# Nanobody mutations against a RelE/ParE family toxin

The target is a type II toxin-antitoxin system RelE/ParE family toxin from the Bacteroidota/Chlorobiota group.

Target sequence: MKHVGVDQYWQRHDRLSPAIRKLVEHNFSVIKEYPNHPLLRLKKIDGIWSMRIGSRHRALAIEDGDTIIWFWIGTYRQYLKFIH

Starting nanobody, numbered sequentially along the chain: QVQLVESGGGVVQTGDSLMLSCTVSGHTFSVKNVGWFRQTPRKQREFVAAIEWSGGSTIYGNSVKGRFTVSRDNAKNMVYLRMNSLKPEDTAVYFCAVIVFSTNLLRLEDAYIYWGQGTQVTVSS

Predicted complex (target, then binder):
Amino acid sequence: MKHVGVDQYWQRHDRLSPAIRKLVEHNFSVIKEYPNHPLLRLKKIDGIWSMRIGSRHRALAIEDGDTIIWFWIGTYRQYLKFIH
Amino acid sequence: QVQLVESGGGVVQTGDSLMLSCTVSGHTFSVKNVGWFRQTPRKQREFVAAIEWSGGSTIYGNSVKGRFTVSRDNAKNMVYLRMNSLKPEDTAVYFCAVIVFSTNLLRLEDAYIYWGQGTQVTVSS
């Protein structure tokens, strides 16, 4: 399973605080070794994967073949806009 | 993955018309919606128009409603933005972008996953 981020994902990622970026790095290191790790809280709703980043952030992805494409990251409040 | 290339930009006079094209290639079977956005150096990116790929329904931003028309040719994998009655405030870089999942959030920039590099439109007074 290959993971990639599109330009808009990285633009949002780079505006996050250093602390949140470190949690992102940690979670991606975990997903590579333990893809089903329960603390990642991976969910798929209407074709969109979400991953928990600390208590207040989420990252979103779609599947394209064997690739997971991360297209968004932001606060949980912002994430709620995608599921309503 | 989906690739997008805009074309048709240029310099025109106030009141003129211009048609932009967006060529959509790659995994086009996944495309659900195509949108047009525009960007000036001093403002955030503004929603212009969107069209549903399969059904062809359209929506427009308030500043362009009645003047701009978005259309598609699915056989050619093309989307068009016809811009009529152009004004100096329409001067911007115009981008096309795609949504590849089912949503009604067509005005939300963050829902668009793949973006073109943009084409400049300049409207002289």
């Amino acid at each position: 399973m290959k993971h990639v981020g599109v330009d808009q994902y990285w633009q949002r990622h780079d505006r996050l605080s250093p602390a949140i970026r470190k949690l992102v790095e940690h979670n991606f290191s975990v997903i590579k070794e333990y893809p089903n790790h329960p603390l990642l809280r991976l969910k798929k709703i209407d074709g969109i994967w979400s991953m928990r980043i600390g208590s207040r952030h989420r990252a979103l992805a779609i599947e394209d073949g064997d690739t997971i494409i991360w297209f968004w990251i932001g606060t949980y409040r912002q994430y709620l806009k995608f599921i309503h | 993955q989906v690739q997008l290339v805009e074309s048709g930009g240029g310099v025109v006079q106030t009141g003129d018309s211009l048609m932009l094209s967006c060529t959509v290639s790659g995994h086009t079977f996944s495309v659900k919606n195509v949108g047009w956005f525009r960007q000036t150096p001093r403002k955030q990116r503004e929603f212009v128009a969107a069209i549903e790929w399969s059904g062809g329904s359209t929506i427009y931003g308030n500043s362009v409603k009645g003047r701009f028309t978005v259309s598609r040719d699915n056989a050619k994998n093309m989307v068009y933005l016809r811009m009529n009655s152009l004004k100096p405030e329409d001067t911007a870089v115009y981008f096309c972008a795609v949504i590849v999942f089912s949503t009604n959030l067509l005005r939300l920039e963050d829902a668009y996953i793949y973006w073109g590099q943009g084409t400049q439109v300049t409207v002289s007074s």

All structures and binding outcomes here are computed predictions, with no affinity measurements behind them.

## N104S

Asn104, in the nanobody's CDR3 loop, has no lasting contact with the toxin. Can a smaller polar residue, serine, take its place?

The mutant underperforms the starting design in silico, so that design remains the incumbent, the best so far. The mutant cannot be placed reliably on the toxin. Contacts do not explain this, though asparagine may help shape the loop.

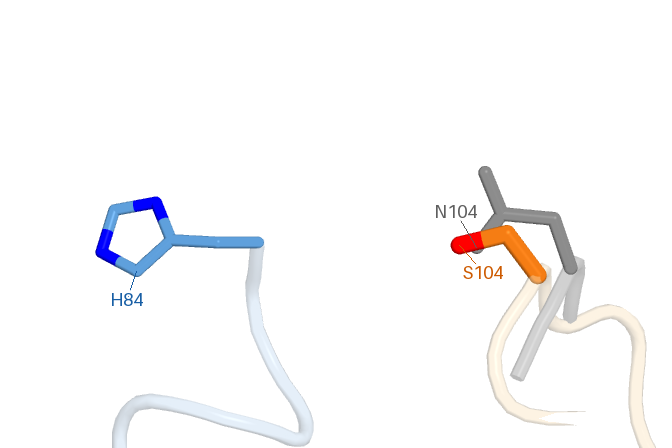
N104S laid onto the earlier design's pose near toxin His84, with the old side chain gray, the new one orange and the target blue. The close-ups each come from a single predicted structure, whose polar contacts are dashed; the discussion ignores those that don't recur across predictions.

## D110L

Asp110 in CDR3 forms a salt bridge with toxin Arg12, hydrogen bonds to Trp72, and rests against Trp72 and Phe82. How does leucine fare among these neighbors?

The mutation is predicted to be damaging, and no dependable binding mode emerges. Leucine could suit the aromatic rings, but it can neither pair with arginine nor accept a hydrogen bond, which probably matters more.

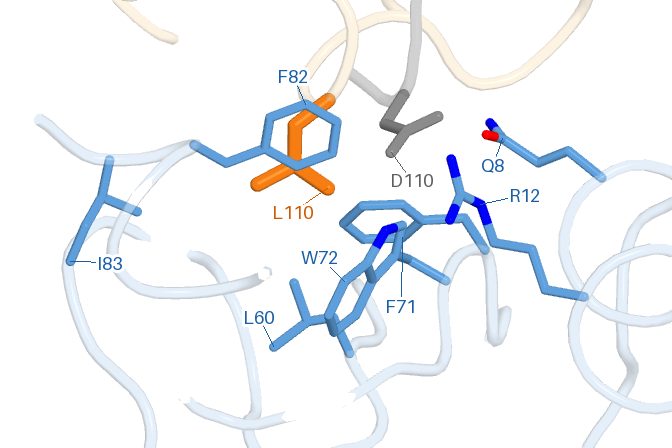
D110L with toxin Gln8, Arg12, Trp72 and Phe82.

## Y112K

Tyr112 in CDR3 makes a backbone hydrogen bond to Gln8, in a toxin helix. What happens when its side chain becomes lysine?

In silico, this mutant underperforms the incumbent, and its position on the toxin is uncertain. Lysine has the same backbone groups, so the hydrogen bond alone cannot explain the result. The ring may help hold the main chain in place.

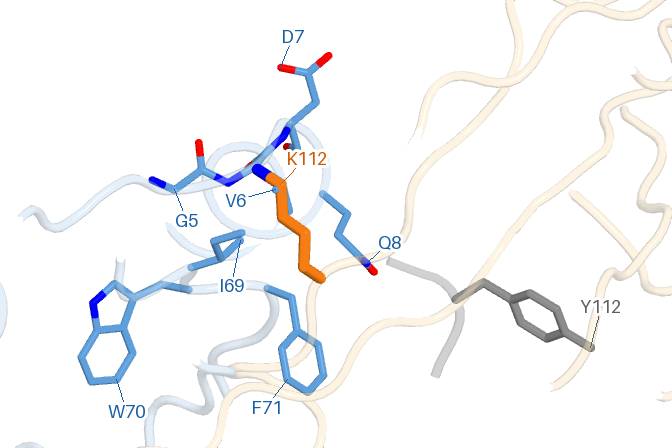
Y112K laid onto the earlier design's pose, near toxin Val6, Gln8 and Phe71.

## Y114V

Tyr114 in CDR3 lies against Val6, in a toxin loop. Is valine a suitable partner for another valine?

The swap is predicted to be damaging and leaves the complex without a trustworthy model. Valine is nonpolar but short and branched, and it probably cannot replace the broad face of a tyrosine ring.

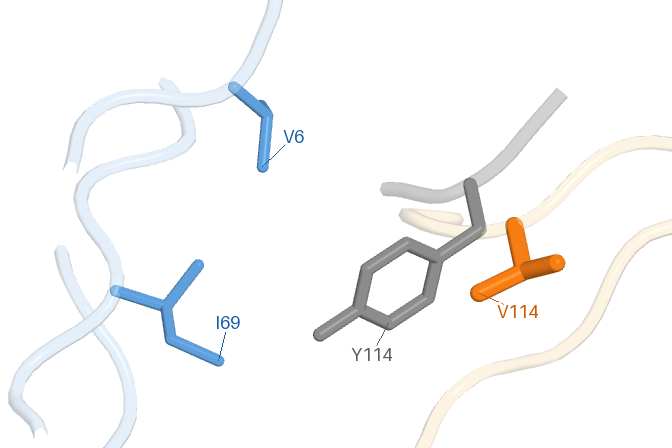
Y114V with toxin Val6 and Ile69.

## I113S

Ile113 in CDR3 nestles against toxin Val6, Ile62 and Phe71, while its backbone hydrogen bonds to Gln8. What does serine do here?

The serine mutant underperforms in silico, with no convincing placement on the toxin. A small hydroxyl side chain likely fits this greasy patch poorly, leaving uncovered the surface that isoleucine buries.

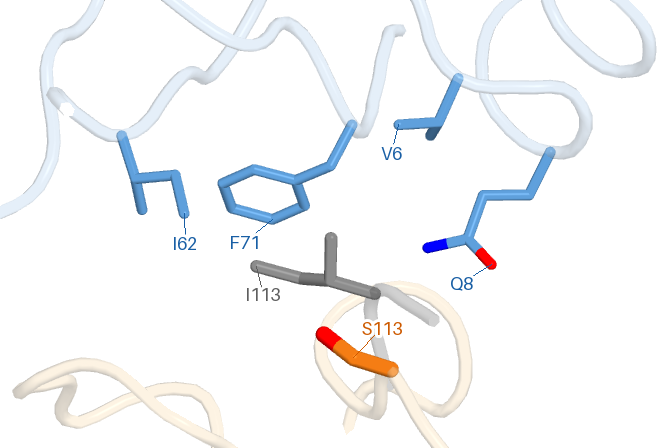
I113S with toxin Val6, Gln8, Ile62 and Phe71.

## Y112T

Threonine is uncharged and, like tyrosine, carries a hydroxyl. Can it stand in for nanobody Tyr112, whose backbone bonds to toxin Gln8?

This mutation is predicted to be damaging, and the docking again becomes uncertain. Since charged and neutral replacements both do worse, loss of the aromatic ring is the simplest shared explanation.

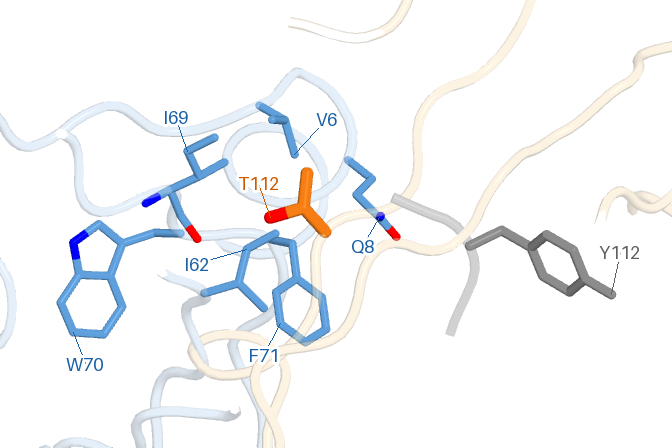
Y112T laid onto the earlier design's pose, near toxin Val6, Gln8 and Phe71.

## F29S

Phe29 sits in CDR1 and makes no persistent contact with the toxin. What follows from trading its ring for serine?

The mutant outperforms the starting design in silico and becomes the incumbent. Ser29 makes no lasting contact either, so the benefit has no direct explanation at the interface. A smaller residue may let CDR1 settle differently.

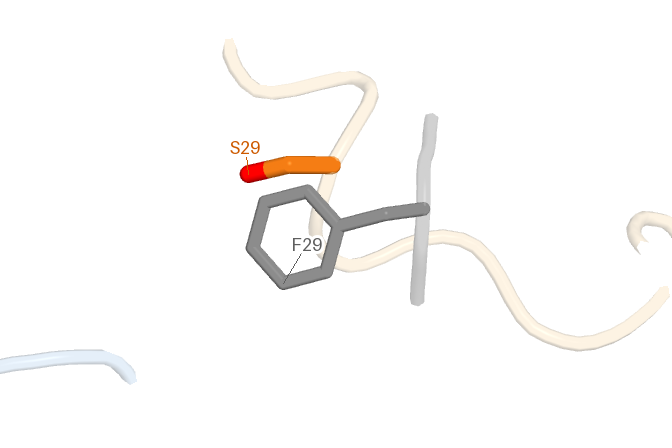
F29S, with no target residue close enough to be drawn.

## E109A

Glu109 neighbors Asp110 in CDR3 but has no regular partner on the toxin. How does the F29S incumbent respond to alanine here?

The change is predicted to be advantageous, making F29S/E109A the incumbent. Ala109 only grazes toxin Gln8, and Asp110 loses its contact with Phe82, so the contacts do not account for the gain. Removing an unpaired charge near the interface may reduce the cost of shedding water.

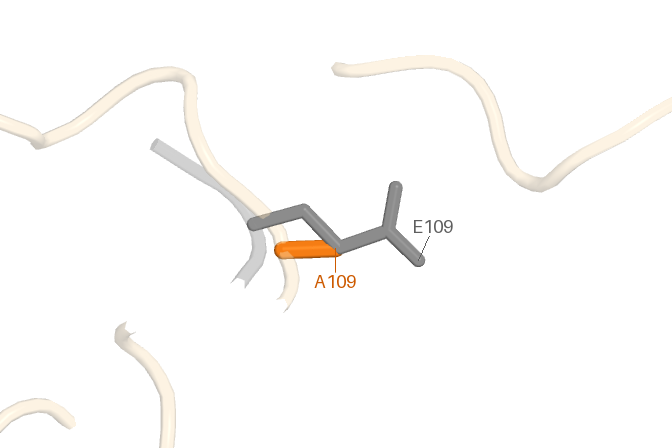
E109A, with no target residue near enough to appear.

## F101L

Phe101 in CDR3 presses against Ile48, Ile62 and Phe71, all on toxin strands. Can leucine, another hydrophobic residue, do the same job?

The mutant underperforms the incumbent by a wide margin in silico, and no reliable complex is modelled. Hydrophobicity alone seems insufficient. Spanning these strand residues probably takes the size and flat shape of the ring.

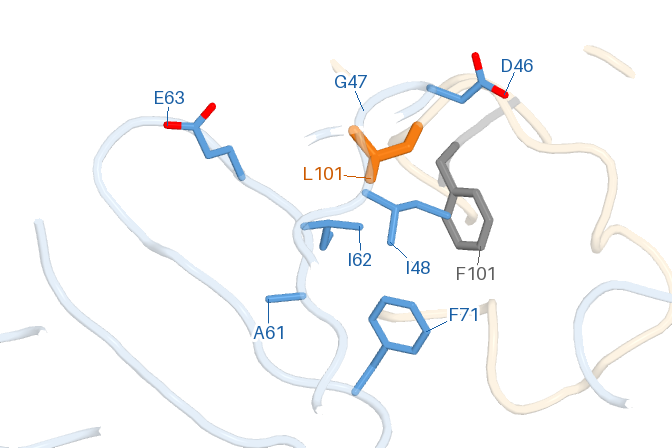
F101L with toxin Ile48, Ile62 and Phe71.

## D110G

In the incumbent, Asp110 pairs with toxin Arg12 and both touches and hydrogen bonds to Trp72. What if glycine removes the side chain altogether?

The mutation is predicted to be severely damaging, leaving the binding mode unresolved. Glycine adds no bulk, so crowding is an unlikely cause. As with leucine, the missing carboxylate is the likely problem, and extra loop flexibility may compound it.

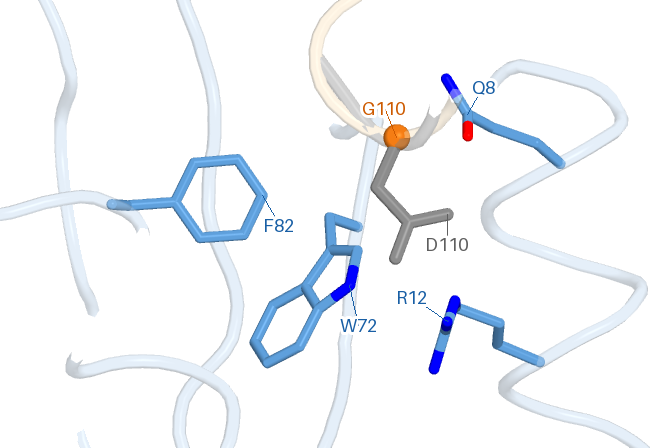
D110G laid onto the earlier design's pose, with toxin Gln8, Arg12, Trp72 and Phe82.

## V100M

Val100 in CDR3 sits against toxin Ile62. What is the effect of the longer, more flexible methionine?

This mutant strongly outperforms the incumbent in silico and replaces it, so F29S/E109A/V100M is carried forward. Met100 itself only brushes toxin Ile62 and Asp64, and the gains appear elsewhere. Nanobody Ser30 now hydrogen bonds to Asp64, Leu108 meets Lys81, and Asp110 regains Phe82. Methionine may therefore act indirectly, letting CDR1 and CDR3 seat better on the toxin.

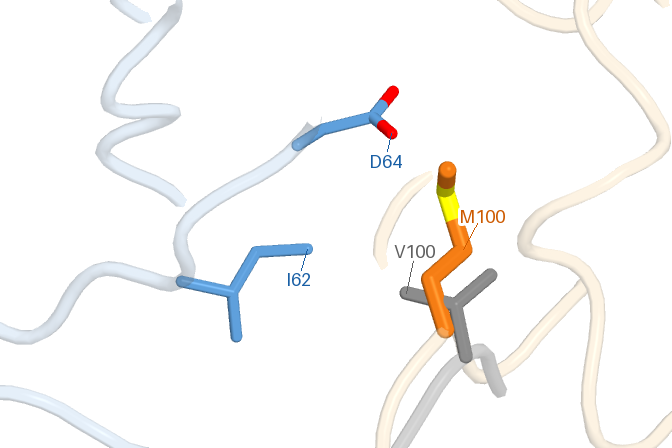
V100M with toxin Ile62 and Asp64.

## Y114R

Nanobody Tyr114 still leans on toxin Val6. How does arginine, long and with a flat charged tip, compare?

A heavily damaging effect is predicted. Arg114 makes only glancing contact with Val6. Its flexible chain and water-loving tip are probably a poor substitute for a rigid ring beside a nonpolar partner.

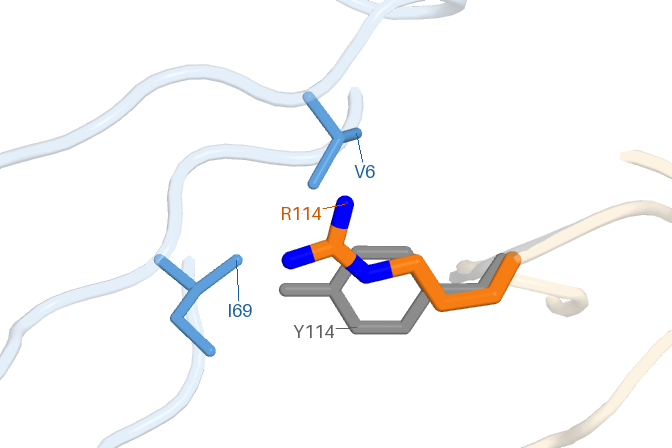
Y114R with toxin Val6 and Ile69.

## F101N

Asparagine has a planar amide group. What happens when it replaces nanobody Phe101 against toxin Ile48, Ile62 and Phe71?

In silico, the mutant underperforms badly. Asn101 keeps the contact with Ile62 but no longer reaches Ile48 or Phe71. Together with the leucine result, this suggests that the patch needs a large aromatic side chain, and that a smaller one falls short whether polar or not.

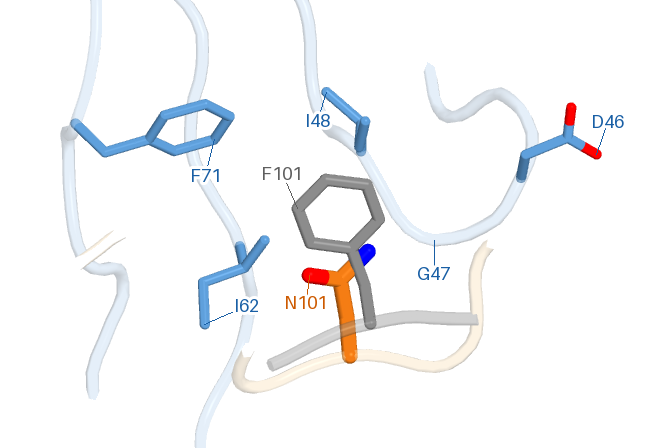
F101N with toxin Ile48, Ile62 and Phe71.

## D110V

Nanobody Asp110 now forms salt bridges with toxin Arg12 and Lys81, hydrogen bonds to Trp72, and lies against Trp72 and Phe82. Can compact, nonpolar valine serve here?

Valine is predicted to be highly damaging. It still touches both aromatic residues, but the salt bridges and hydrogen bond disappear. Nanobody His27 also loses its bond to Asp64, and Leu108 leaves Lys81 and Phe82. A new backbone bond from nanobody Gln1 to Asp64 and firmer contact between Met100 and Ile62 do not compensate. The leucine, glycine and valine results all point to the carboxylate as the feature this site needs.

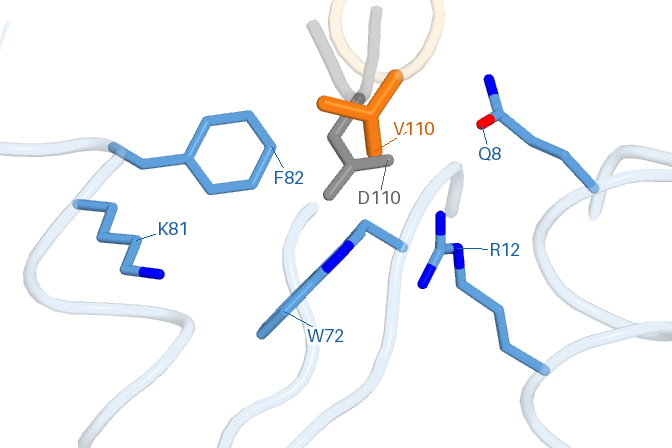
D110V with toxin Arg12, Trp72, Lys81 and Phe82.

## L108I

Leu108 in CDR3 rests on Lys81 and Phe82, in a toxin helix. Does it matter if its isomer, isoleucine, sits there instead?

The isoleucine mutant underperforms the incumbent in silico. Ile108 holds no lasting contact with the toxin, although Met100 settles against Ile62. Isoleucine branches closer to the backbone, which may keep its bulk from reaching the helix or may alter the loop's shape.

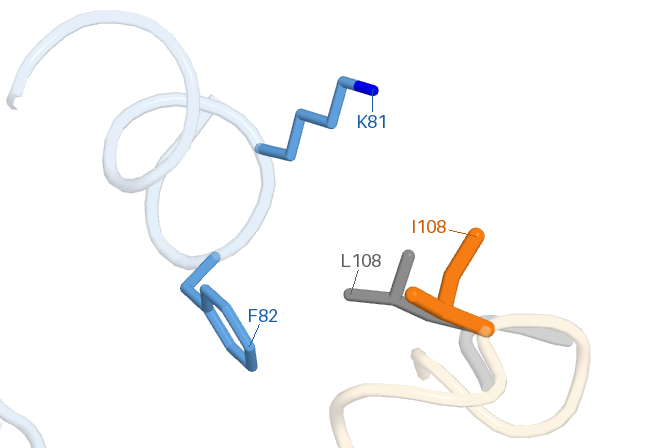
L108I with toxin Lys81 and Phe82.

## I113Y

In the incumbent, nanobody Ile113 contacts toxin Phe71. How does tyrosine fare beside that ring?

The mutation is predicted to be very damaging, and the nanobody can no longer be positioned with confidence. Tyrosine may be too bulky for the space. Serine also did worse here, so the site appears to favor a medium-sized, fully nonpolar side chain.

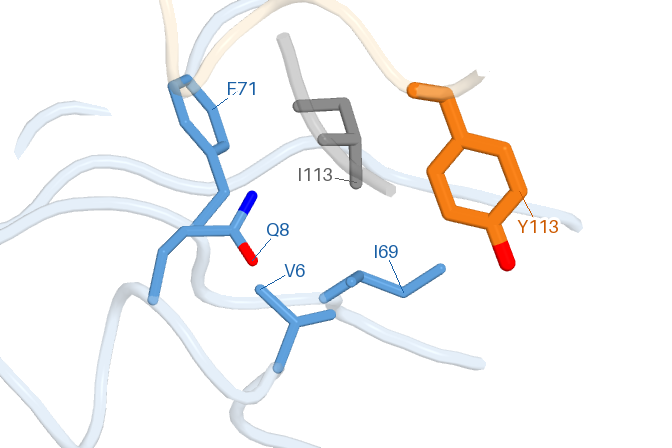
I113Y with toxin Val6, Gln8, Ile69 and Phe71.

## Y114M

Methionine is long, uncharged and adaptable. Can it take over from nanobody Tyr114 against toxin Val6?

This mutant underperforms sharply in silico. Met114 keeps the Val6 contact and Met100 gains one with Ile62, so the contacts alone do not explain the drop. Valine, arginine and methionine all lack tyrosine's ring, which may support the end of CDR3 as well as cover Val6.

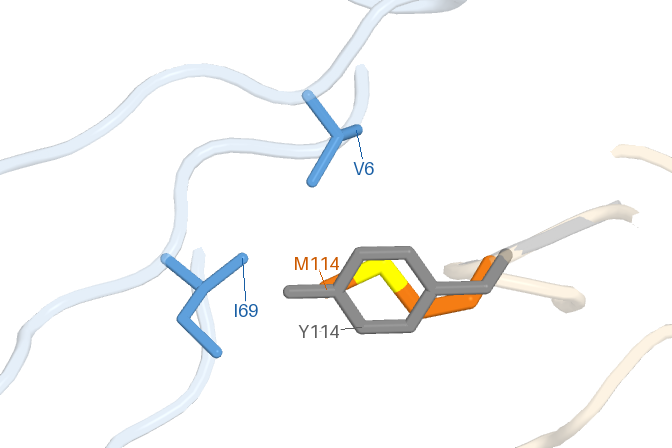
Y114M with toxin Val6 and Ile69.

## L105G

Leu105 in CDR3 lies against toxin Phe82. What comes of reducing it to glycine?

The predicted effect is strongly damaging. Gly105 has no stable contact with the toxin, and other nanobody residues lose partners too: Leu108 leaves Phe82, Ser30 leaves Asp64, and Tyr114 leaves Val6. Gln1, through its backbone, and Tyr114 now hydrogen bond to Asp64, while Met100 meets Ile62. Losing a hydrophobic anchor and loosening the loop probably shifts the whole interface.

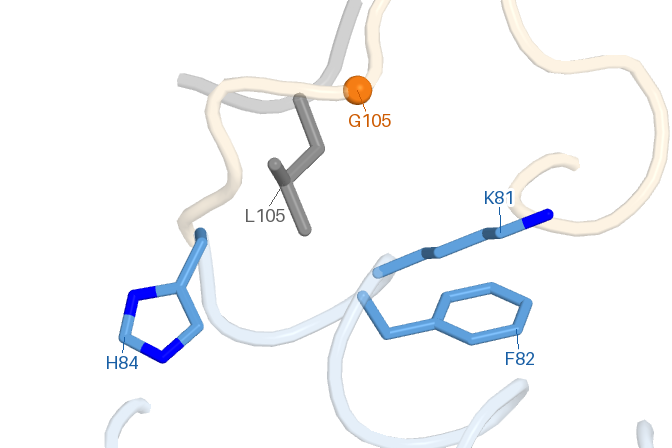
L105G with toxin Lys81, Phe82 and His84.

## The resulting design

The best design overall is F29S/E109A/V100M. It far outperforms the starting nanobody in silico, and its interface is predicted with confidence.

Final sequence: QVQLVESGGGVVQTGDSLMLSCTVSGHTSSVKNVGWFRQTPRKQREFVAAIEWSGGSTIYGNSVKGRFTVSRDNAKNMVYLRMNSLKPEDTAVYFCAVIMFSTNLLRLADAYIYWGQGTQVTVSS

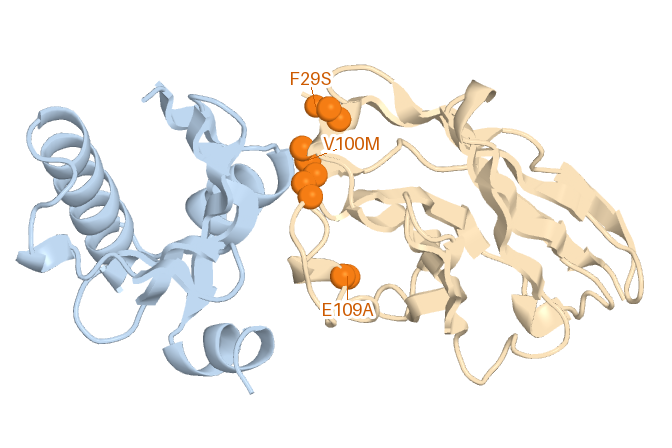
The whole final complex, with the target pale blue, the binder pale orange and the side chains that differ from the start as orange spheres.

## What this target wants from a binder

The predictions favor an interface carried mainly by CDR3. Nanobody Phe101 supplies a large aromatic side chain for toxin Ile48, Ile62 and Phe71, with the medium-sized, nonpolar Ile113 also against Phe71. Asp110 provides a carboxylate for toxin Arg12, Lys81 and Trp72. Leu105 and Leu108 cover toxin Phe82, and Leu108 also reaches Lys81.

Tyrosine is preferred at nanobody positions 112 and 114, which meet toxin Gln8 through the backbone and Val6 through packing, respectively. From CDR1, His27 and Ser30 hydrogen bond to toxin Asp64, though neither is tested by mutation.

The predicted gains come from residues with little or no direct contact in the resulting design: serine at 29, alanine at 109 and especially methionine at 100. Such positions are not automatically free to change, since Asn104 is favored over serine without any steady contact.

The predictions argue against removing the charge at 110, replacing the rings at 101, 112 or 114, making 113 much smaller or larger, and stripping the side chain from 105. Even similar hydrophobic residues, such as leucine at 101 or isoleucine at 108, are expected to weaken binding.